# Nanobody side chains against a Paenibacillus DUF3303 protein

The target is a DUF3303 domain-containing protein from Paenibacillus.

Target sequence: MYACMMEYRIEDKHREEYLDWLRQLAETHPQAILYEGTDQHGLFVEVWPASTAEEAQRIQDAARAGAAPWRELTVWTGGKINAWSFRRLT

Starting nanobody, numbered straight along the chain: QVQLVESGGGLVQPGGSLRLSCAASGFTFDDFTMYWVRQAPGKGPEWLSHMRFKGNPKKYTDSVKGRFTISRDNAKNTLYLQMNSLKPDDTAVYYCVADDWEEIGLDYWGQGTQVTVSS

Folding the sequences together gives this model.
């Protein structure tokens, strides 16, 4: 079991539009685990479970490239999307 | 089979207008985010405008805001771009692009339609 984790910041001027996008993302990909920061305003995290390292890498590459479904996200984040891939240890 | 076919391009004088169409087939049109993208000779692609499939306003890049209008007719599976006040700098191949939200990293491109703005 693997995962891709990504994080980014959304300024308040984009928040309503971003949350609307996020609702559609959650509907399309209910396996994704989505967090808003409680300590840092406007920080968001997506955790995408993956069955293989290759799948996690593909998700990471797509997010970094601003491919679907993350294309609109690049506008709101100014292209500053951090993404990493992980192997589950437990 | 997904297909996107652009039409409506051509030669037009500065200040003129064109309406581009993109006929879509092979997917549920209502469920895709649709984009217009243009590519001028020797330049990278410029993402002009889009409409998300659910509940979103129309979005435009600054270079076309106020002059171009994106719209979609879901009953006809067609995306439109109304282009007014055309300038020579608008000369490019215009592409319709559909983002597949189910298949991560997948998008579909039409073949493009040429728009030439010249005296």
């Amino acid at each position: 079991m693997y995962a891709c984790m990504m994080e980014y910041r959304i300024e308040d001027k984009h928040r309503e539009e971003y949350l609307d996008w996020l609702r559609q993302l959650a509907e399309t990909h209910p396996q994704a685990i989505l967090y808003e920061g409680t300590d840092q305003h406007g920080l968001f995290v997506e955790v995408w479970p993956a069955s293989t390292a290759e799948e996690a890498q593909r998700i990471q590459d797509a997010a970094r490239a601003g491919a679907a479904p993350w294309r609109e996200l690049t506008v709101w984040t100014g292209g500053k999307i951090n993404a990493w891939s992980f192997r589950r240890l437990t | 089979q997904v297909q996107l076919v652009e039409s409506g391009g051509g030669l037009v004088q500065p200040g003129g207008s064109l309406r581009l169409s993109c006929a879509a087939s092979g997917f549920t049109f209502d469920d895709f985010t649709m984009y217009w993208v243009r590519q001028a000779p020797g330049k990278g692609p410029e993402w002009l405008s889009h409409m998300r499939f659910k509940g979103n306003p129309k979005k435009y890049t600054d270079s076309v805001k106020g002059r171009f209008t994106i719209s979609r007719d879901n009953a006809k599976n067609t995306l439109y771009l109304q282009m007014n006040s055309l300038k020579p700098d608008d000369t490019a191949v215009y592409y319709c692009v559909a983002d597949d939200w189910e298949e991560i990293g997948l998008d579909y491109w039409g073949q493009g339609t040429q728009v030439t703005v010249s005296s």

Nothing here comes from a binding experiment; every structure and every effect is a prediction.

## The CDR3 and CDR1 loops

The binder's Trp101, in CDR3, lies against target Trp21, Gln24, Leu25 and Pro69, and its backbone hydrogen-bonds to His29. What does W101I do to predicted affinity?

It reduces it sharply, and no reliable binding pose emerges. Isoleucine is hydrophobic too, but probably too small to cover the surface that the broad indole ring spans.

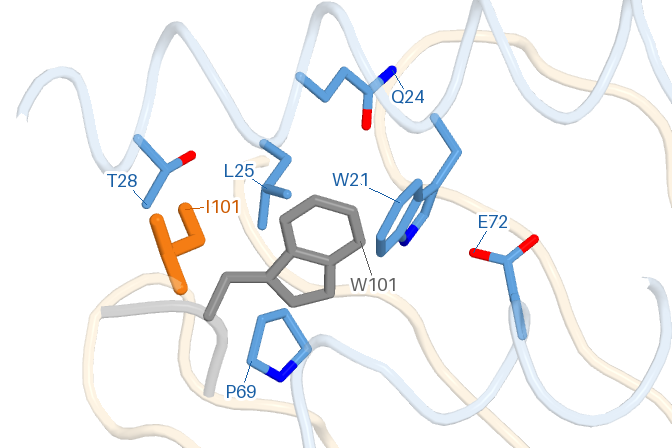
W101I laid onto the earlier design's pose near target Trp21, Gln24 and Leu25, with the old side chain gray, the new one orange and target residues blue. These views use one predicted model apiece and draw its polar contacts as dashes; only those that persist from model to model count as bonds in the text.

In the binder, Phe29 of CDR1 has no lasting target contact, while Glu102 of CDR3 only grazes target Thr28 and His29. Is the F29I+E102F variant expected to hold on more tightly?

Seemingly yes, and it becomes the parent sequence for the next round. Ile29 stays off the interface, while Phe102 settles against target Thr28. Binder Phe53 and Trp101 gain hydrogen bonds, although Lys54 loses its salt bridge to target Glu27. The added ring is the likelier cause, but neither swap is tested alone.

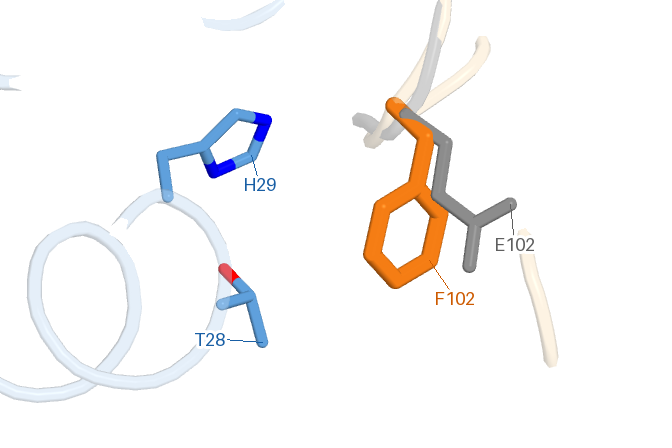
E102F beside target Thr28 and His29.

Binder Tyr35, in CDR1, rests against target Arg71, and Asp107, in CDR3, forms a salt bridge with the same arginine. Is Y35R+D107G predicted to enhance affinity, reduce it or be neutral?

It is strongly affinity-reducing, with no dependable pose. The pair removes a negative partner of target Arg71 and puts a positive charge nearby, so repulsion is a plausible explanation.

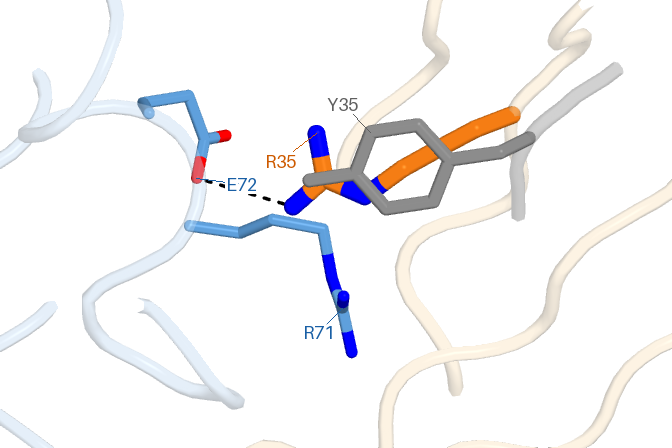
Y35R with target Arg71 and Glu72.

## CDR2 and CDR3 along the target's helix

The binder's Phe53, in CDR2, touches target Gln24 and Thr28 and makes a backbone hydrogen bond to Gln24; its Leu106, in CDR3, just brushes target Ala68. What does F53L+L106W do to modelled affinity?

It leaves it about the same, so the parent sequence stays. Leu53 only skims target Gln24, and Trp106 makes little more of Ala68 than leucine does. Both positions may be tolerant, though opposing effects could cancel.

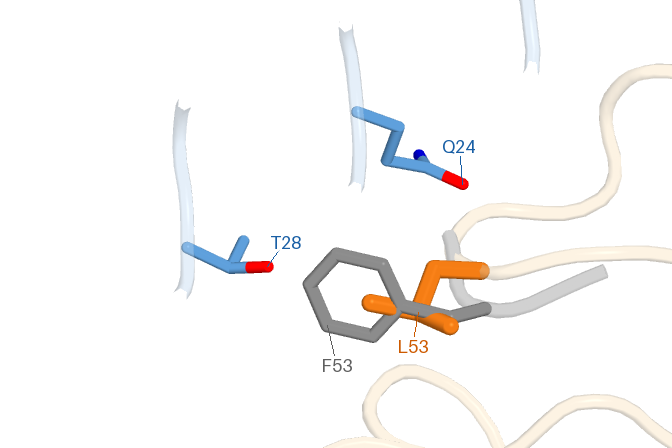
F53L near target Gln24 and Thr28.

Binder Trp101 now also leans on target Thr28 and His29, with a hydrogen bond to Thr28. In this setting, does the W101I variant have a tighter predicted hold?

Seemingly not; its grip loosens, though less drastically than in the first round. Ile101 keeps only a contact with target Thr28. Binder Phe102 gains a backbone hydrogen bond to target His29, which may cushion the loss of the indole.

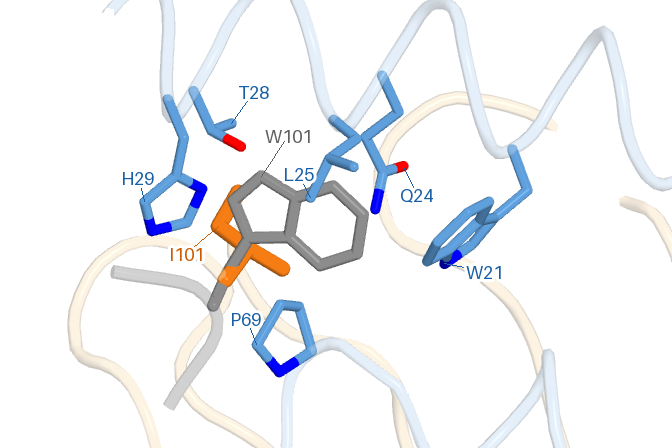
W101I among target Trp21, Gln24, Leu25, Thr28 and His29.

Pro57, in the binder's CDR2, makes only glancing contact with target Asp20. How would you categorise the computed effect of P57K?

It is affinity-enhancing, and Lys57 joins the parent sequence. The lysine also only grazes target Asp20 here, so direct contacts do not explain the gain. A positive charge near this acidic patch may help, as may freeing the loop from proline.

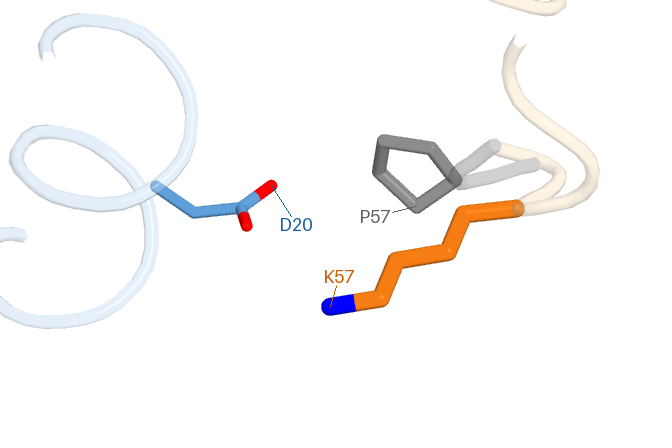
P57K next to target Asp20.

Binder Trp101 still spans the target helix from Trp21 to Thr28, and binder Asp107 still pairs with target Arg71. What is W101I+D107S expected to do to affinity?

It reduces it. Ile101 again reaches only target Thr28, while Ser107 replaces the salt bridge to Arg71 with a hydrogen bond. The setback resembles that of W101I alone in the fifth round, so the missing tryptophan could account for it.

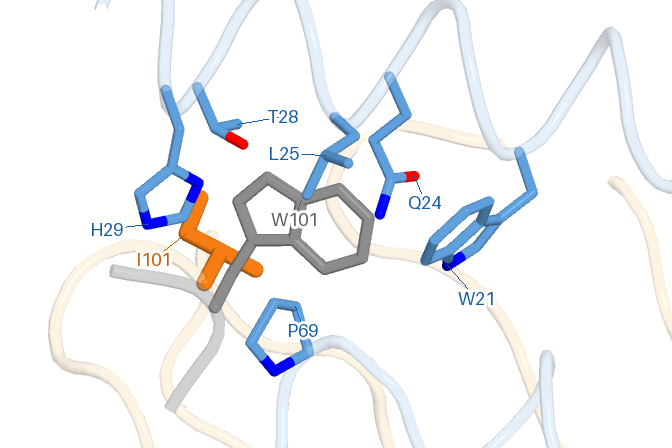
W101I with target Trp21, Leu25, Thr28 and Pro69.

## CDR2, the acidic patch and nearby contacts

The binder's Arg52, in CDR2, forms salt bridges with target Asp20 and Glu72 and lies against Trp21. Its Ile104, in CDR3, nestles among target Trp48, Ile59 and Trp70. Does R52G+I104T hold on more tightly in the model?

Seemingly not; its grip loosens greatly, and the model finds no convincing pose. Glycine gives up the charge pairing, and threonine brings a hydroxyl into a hydrophobic pocket. Either could be responsible.

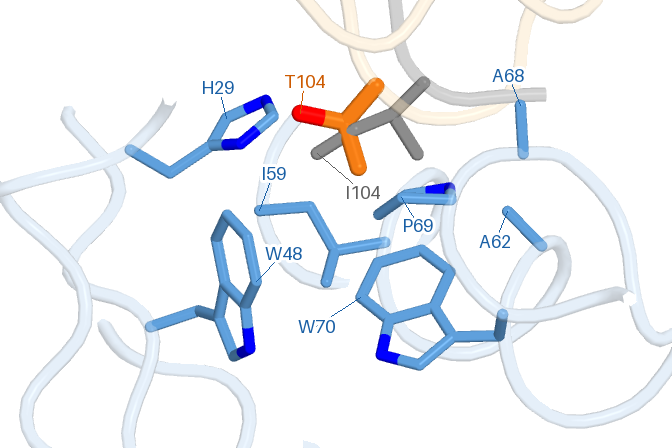
I104T near target Trp48, Ile59 and Trp70.

Next to binder Arg52 and its two salt bridges, Phe53 has a backbone hydrogen bond to target Gln24. Which way is R52W+F53W predicted to go: enhancing, reducing or neutral?

It is affinity-reducing, by a wide margin. Trp52 meets target Trp21 and Gln24, and Trp53 meets Thr28, but the salt bridges and the backbone bond vanish. Extra aromatic surface apparently cannot stand in for these polar links.

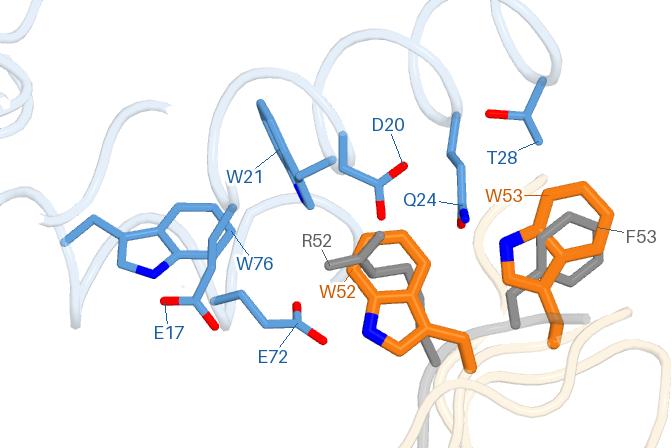
R52W+F53W with target Asp20, Trp21, Gln24, Thr28 and Glu72.

Binder Gly55, in CDR2, has no consistent target contact, while Gly105, in CDR3, hydrogen-bonds backbone to backbone with target Ala68. What does G55T+G105A do to computed affinity?

It raises it, and both swaps enter the parent sequence. Thr55 brushes target Gln24, Ala105 keeps the backbone bond, and binder Arg52 gains a hydrogen bond to Gln24, while two CDR3 packing contacts slip away. Replacing flexible glycines may steady the loops, though the two contributions cannot be separated.

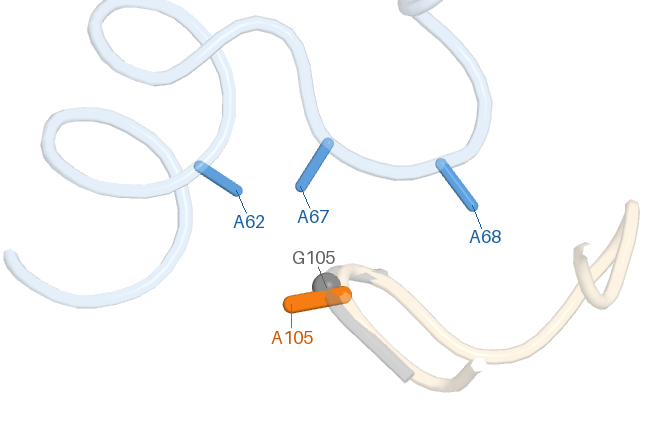
G105A beside target Ala62, Ala67 and Ala68.

Binder Arg52 now engages target Asp20, Trp21, Gln24 and Glu72, and binder Thr55 lightly touches Gln24. Is the R52P+T55Q variant predicted to grip more tightly?

Seemingly not; its hold weakens, and the parent sequence stands. Pro52 scarcely reaches target Glu72, and Gln55 only skims Asp20 and Trp21. Binder Phe53 and Trp101 each lose a hydrogen bond too. Neither new residue is charged, so the lost salt bridges are a likely cause.

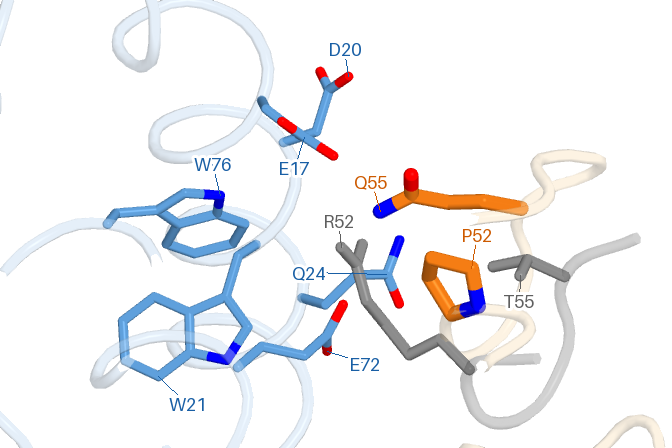
R52P+T55Q near target Asp20, Trp21, Gln24 and Glu72.

His50, in the binder's CDR2, sits against target Glu72 and hydrogen-bonds to it. Into which category does the modelled effect of H50R fall?

It is strongly affinity-reducing. That is despite Arg50 forming salt bridges with target Glu17 and Glu72, so the new contacts do not explain it. Binder Arg52 loses its close packing with Glu72, which hints that a second arginine crowds the first.

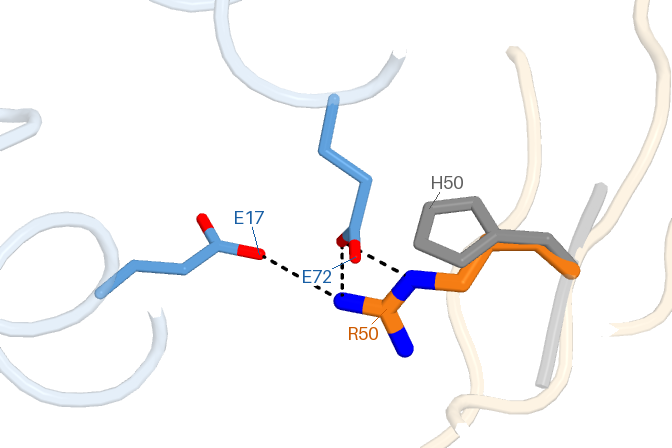
H50R with target Glu17 and Glu72.

Binder Arg52 bridges target Asp20 and Glu72, whereas Asp100, in CDR3, hardly meets target Ala68. What does R52V+D100P do to expected affinity?

It reduces it severely, leaving no trustworthy pose. Valine is short and uncharged, so it cannot pair with the two acids, and proline could also distort the backbone just before binder Trp101.

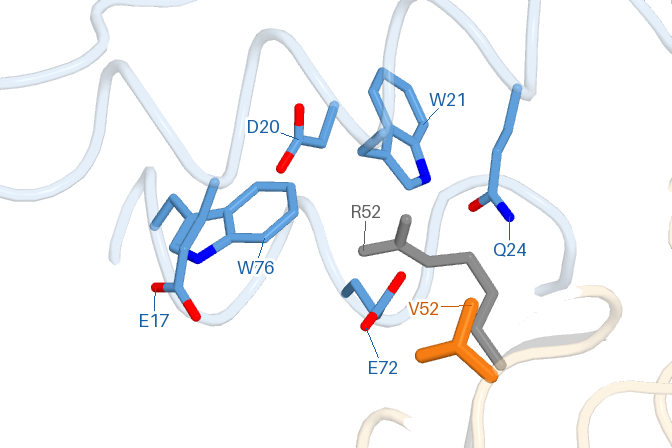
R52V near target Asp20, Trp21 and Glu72.

The binder's Tyr35 lies against target Arg71, and its Arg52 pairs with neighbouring Glu72 as well as Asp20. Does Y35E+R52A have a firmer predicted hold?

Seemingly not; its grip loosens so far that no credible pose remains. Glutamate might pair with target Arg71, but it is also near Glu72. Together the swaps remove a ring and make the binder more negative opposite an acidic surface, which probably works against it.

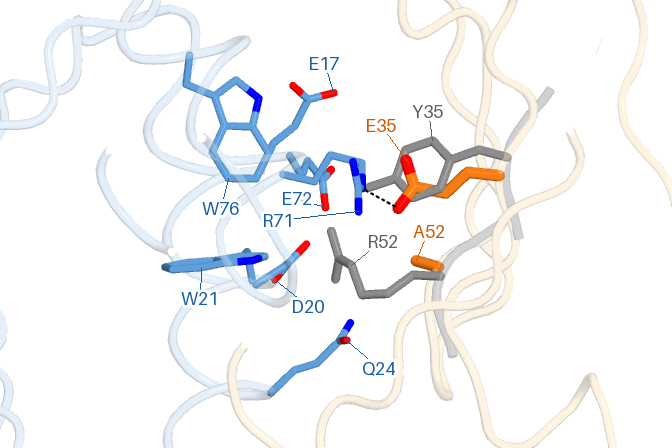
Y35E+R52A with target Asp20, Arg71 and Glu72.

Besides Arg52 and its bridges to target Asp20 and Glu72, the binder's CDR2 carries Lys59, which forms a salt bridge with target Glu17. How does R52T+K59F classify by computed affinity?

It is affinity-reducing, and markedly so. Thr52 only grazes target Glu72, while Phe59 lies against Glu17 and Trp76. Three salt bridges disappear, and the added ring seems poor compensation.

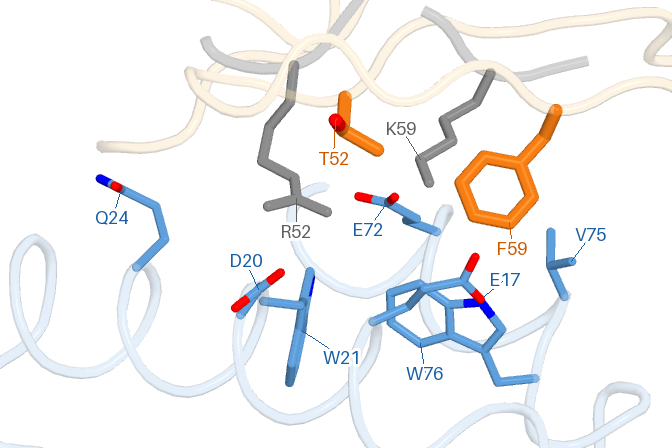
R52T+K59F near target Glu17, Asp20, Glu72 and Trp76.

## The CDR3 tip and the surface around target Arg71

Binder Phe102 covers target Thr28 and His29, and binder Ile104 tucks against target Ile59 and Trp70. What does F102S+I104R do to predicted affinity?

It reduces it heavily. Neither new residue keeps a stable contact, and binder Ala105 loses its backbone bond to target Ala68. Serine is probably too small for its site and arginine too charged for the pocket, though their shares are unknown.

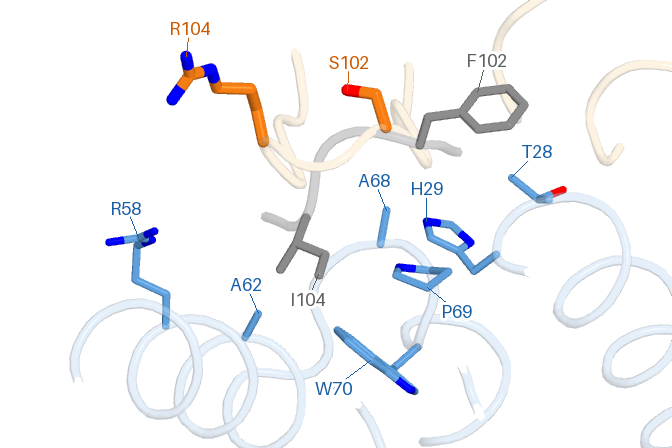
F102S+I104R with target Thr28, His29 and Trp70.

The binder's Tyr35 flanks target Arg71, and its Ala105 shares a backbone hydrogen bond with target Ala68. Is Y35N+A105R expected to hold on more tightly?

Seemingly not; its grip loosens a great deal. Asn35 still touches target Arg71, and Arg105 keeps the backbone bond while reaching Ala62 and Ala67. However, binder Trp101 and Phe102 lose their packing with target His29. The long arginine may displace the loop, or the loss of the tyrosine ring may matter.

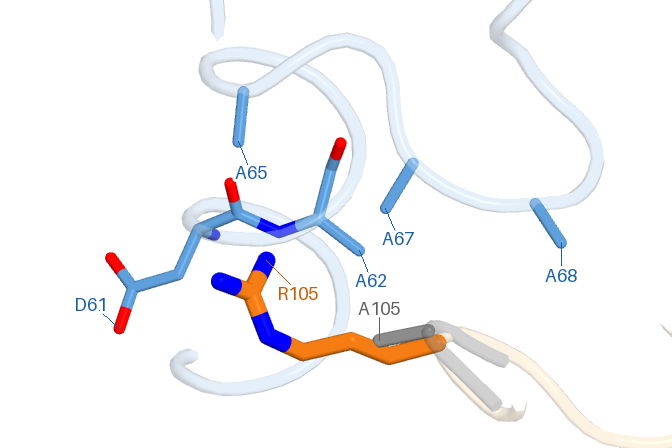
A105R among target Ala62, Ala67 and Ala68.

Binder Trp101 lies across target Trp21, Gln24, Leu25, Thr28 and His29. Is W101V modelled as enhancing, reducing or neutral for affinity?

It is affinity-reducing. Val101 touches target Thr28 and makes backbone hydrogen bonds to Thr28 and His29, but no longer reaches Trp21, Gln24 or Leu25. As with isoleucine, a small branched side chain seems to leave too much of the helix uncovered.

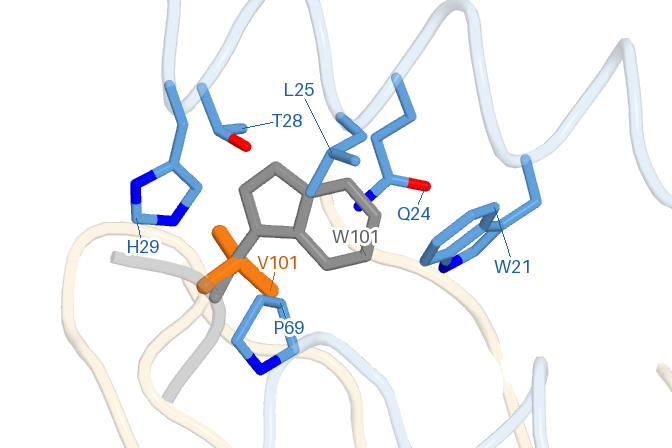
W101V with target Trp21, Gln24, Leu25, Thr28 and His29.

Binder Tyr35 rests against target Arg71. What does Y35F do to predicted affinity?

It leaves it essentially alone, and the parent sequence keeps tyrosine. Phe35 makes the same contact, which suggests that the ring does the work and the hydroxyl is dispensable.

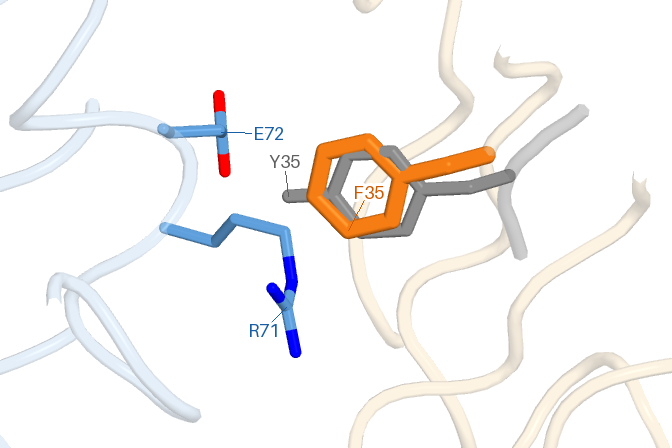
Y35F beside target Arg71 and Glu72.

## The interface as a whole

The best design comes from the tenth round and carries F29I+G55T+P57K+E102F+G105A. It is predicted to bind far better than the starting nanobody, with a confidently modelled interface in which its Lys57 forms a salt bridge to target Asp20.

Final sequence: QVQLVESGGGLVQPGGSLRLSCAASGFTIDDFTMYWVRQAPGKGPEWLSHMRFKTNKKKYTDSVKGRFTISRDNAKNTLYLQMNSLKPDDTAVYYCVADDWFEIALDYWGQGTQVTVSS

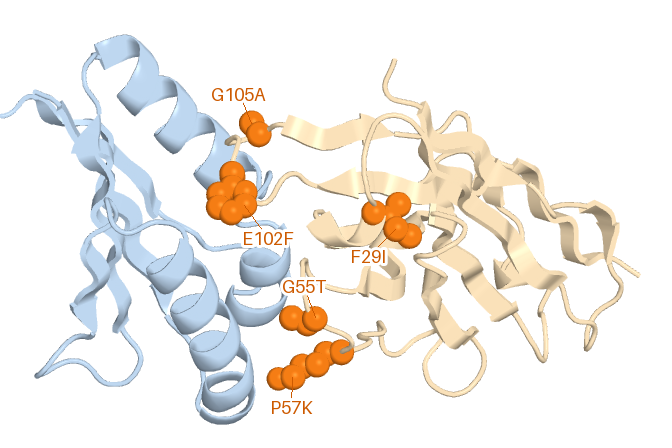
The final complex, with the target pale blue, the binder pale orange and side chains that differ from the start as orange spheres.

In CDR3, the predictions favor tryptophan at 101 to cover the target helix, an aromatic ring at 102 over target Thr28 and His29, and a hydrophobic residue at 104 against target Ile59 and Trp70. A small residue at 105 suits the backbone bond to target Ala68. The support for the last three comes only from paired swaps.

In CDR2, they favor Arg52, Lys57 and Lys59 facing target Glu17, Asp20 and Glu72, with histidine retained at 50. Every variant lacking Arg52 fares worse, although each also carries a second swap. Around target Arg71, they favor tyrosine or phenylalanine at binder position 35, with Asp99 and Asp107 kept as salt-bridge partners.

The predictions argue against shrinking Trp101, stripping positive charge from CDR2, or putting polar side chains at 104. They also discourage adding arginine at 50, and perhaps at 35 or 105: a new salt bridge or contact does not guarantee a better predicted fit.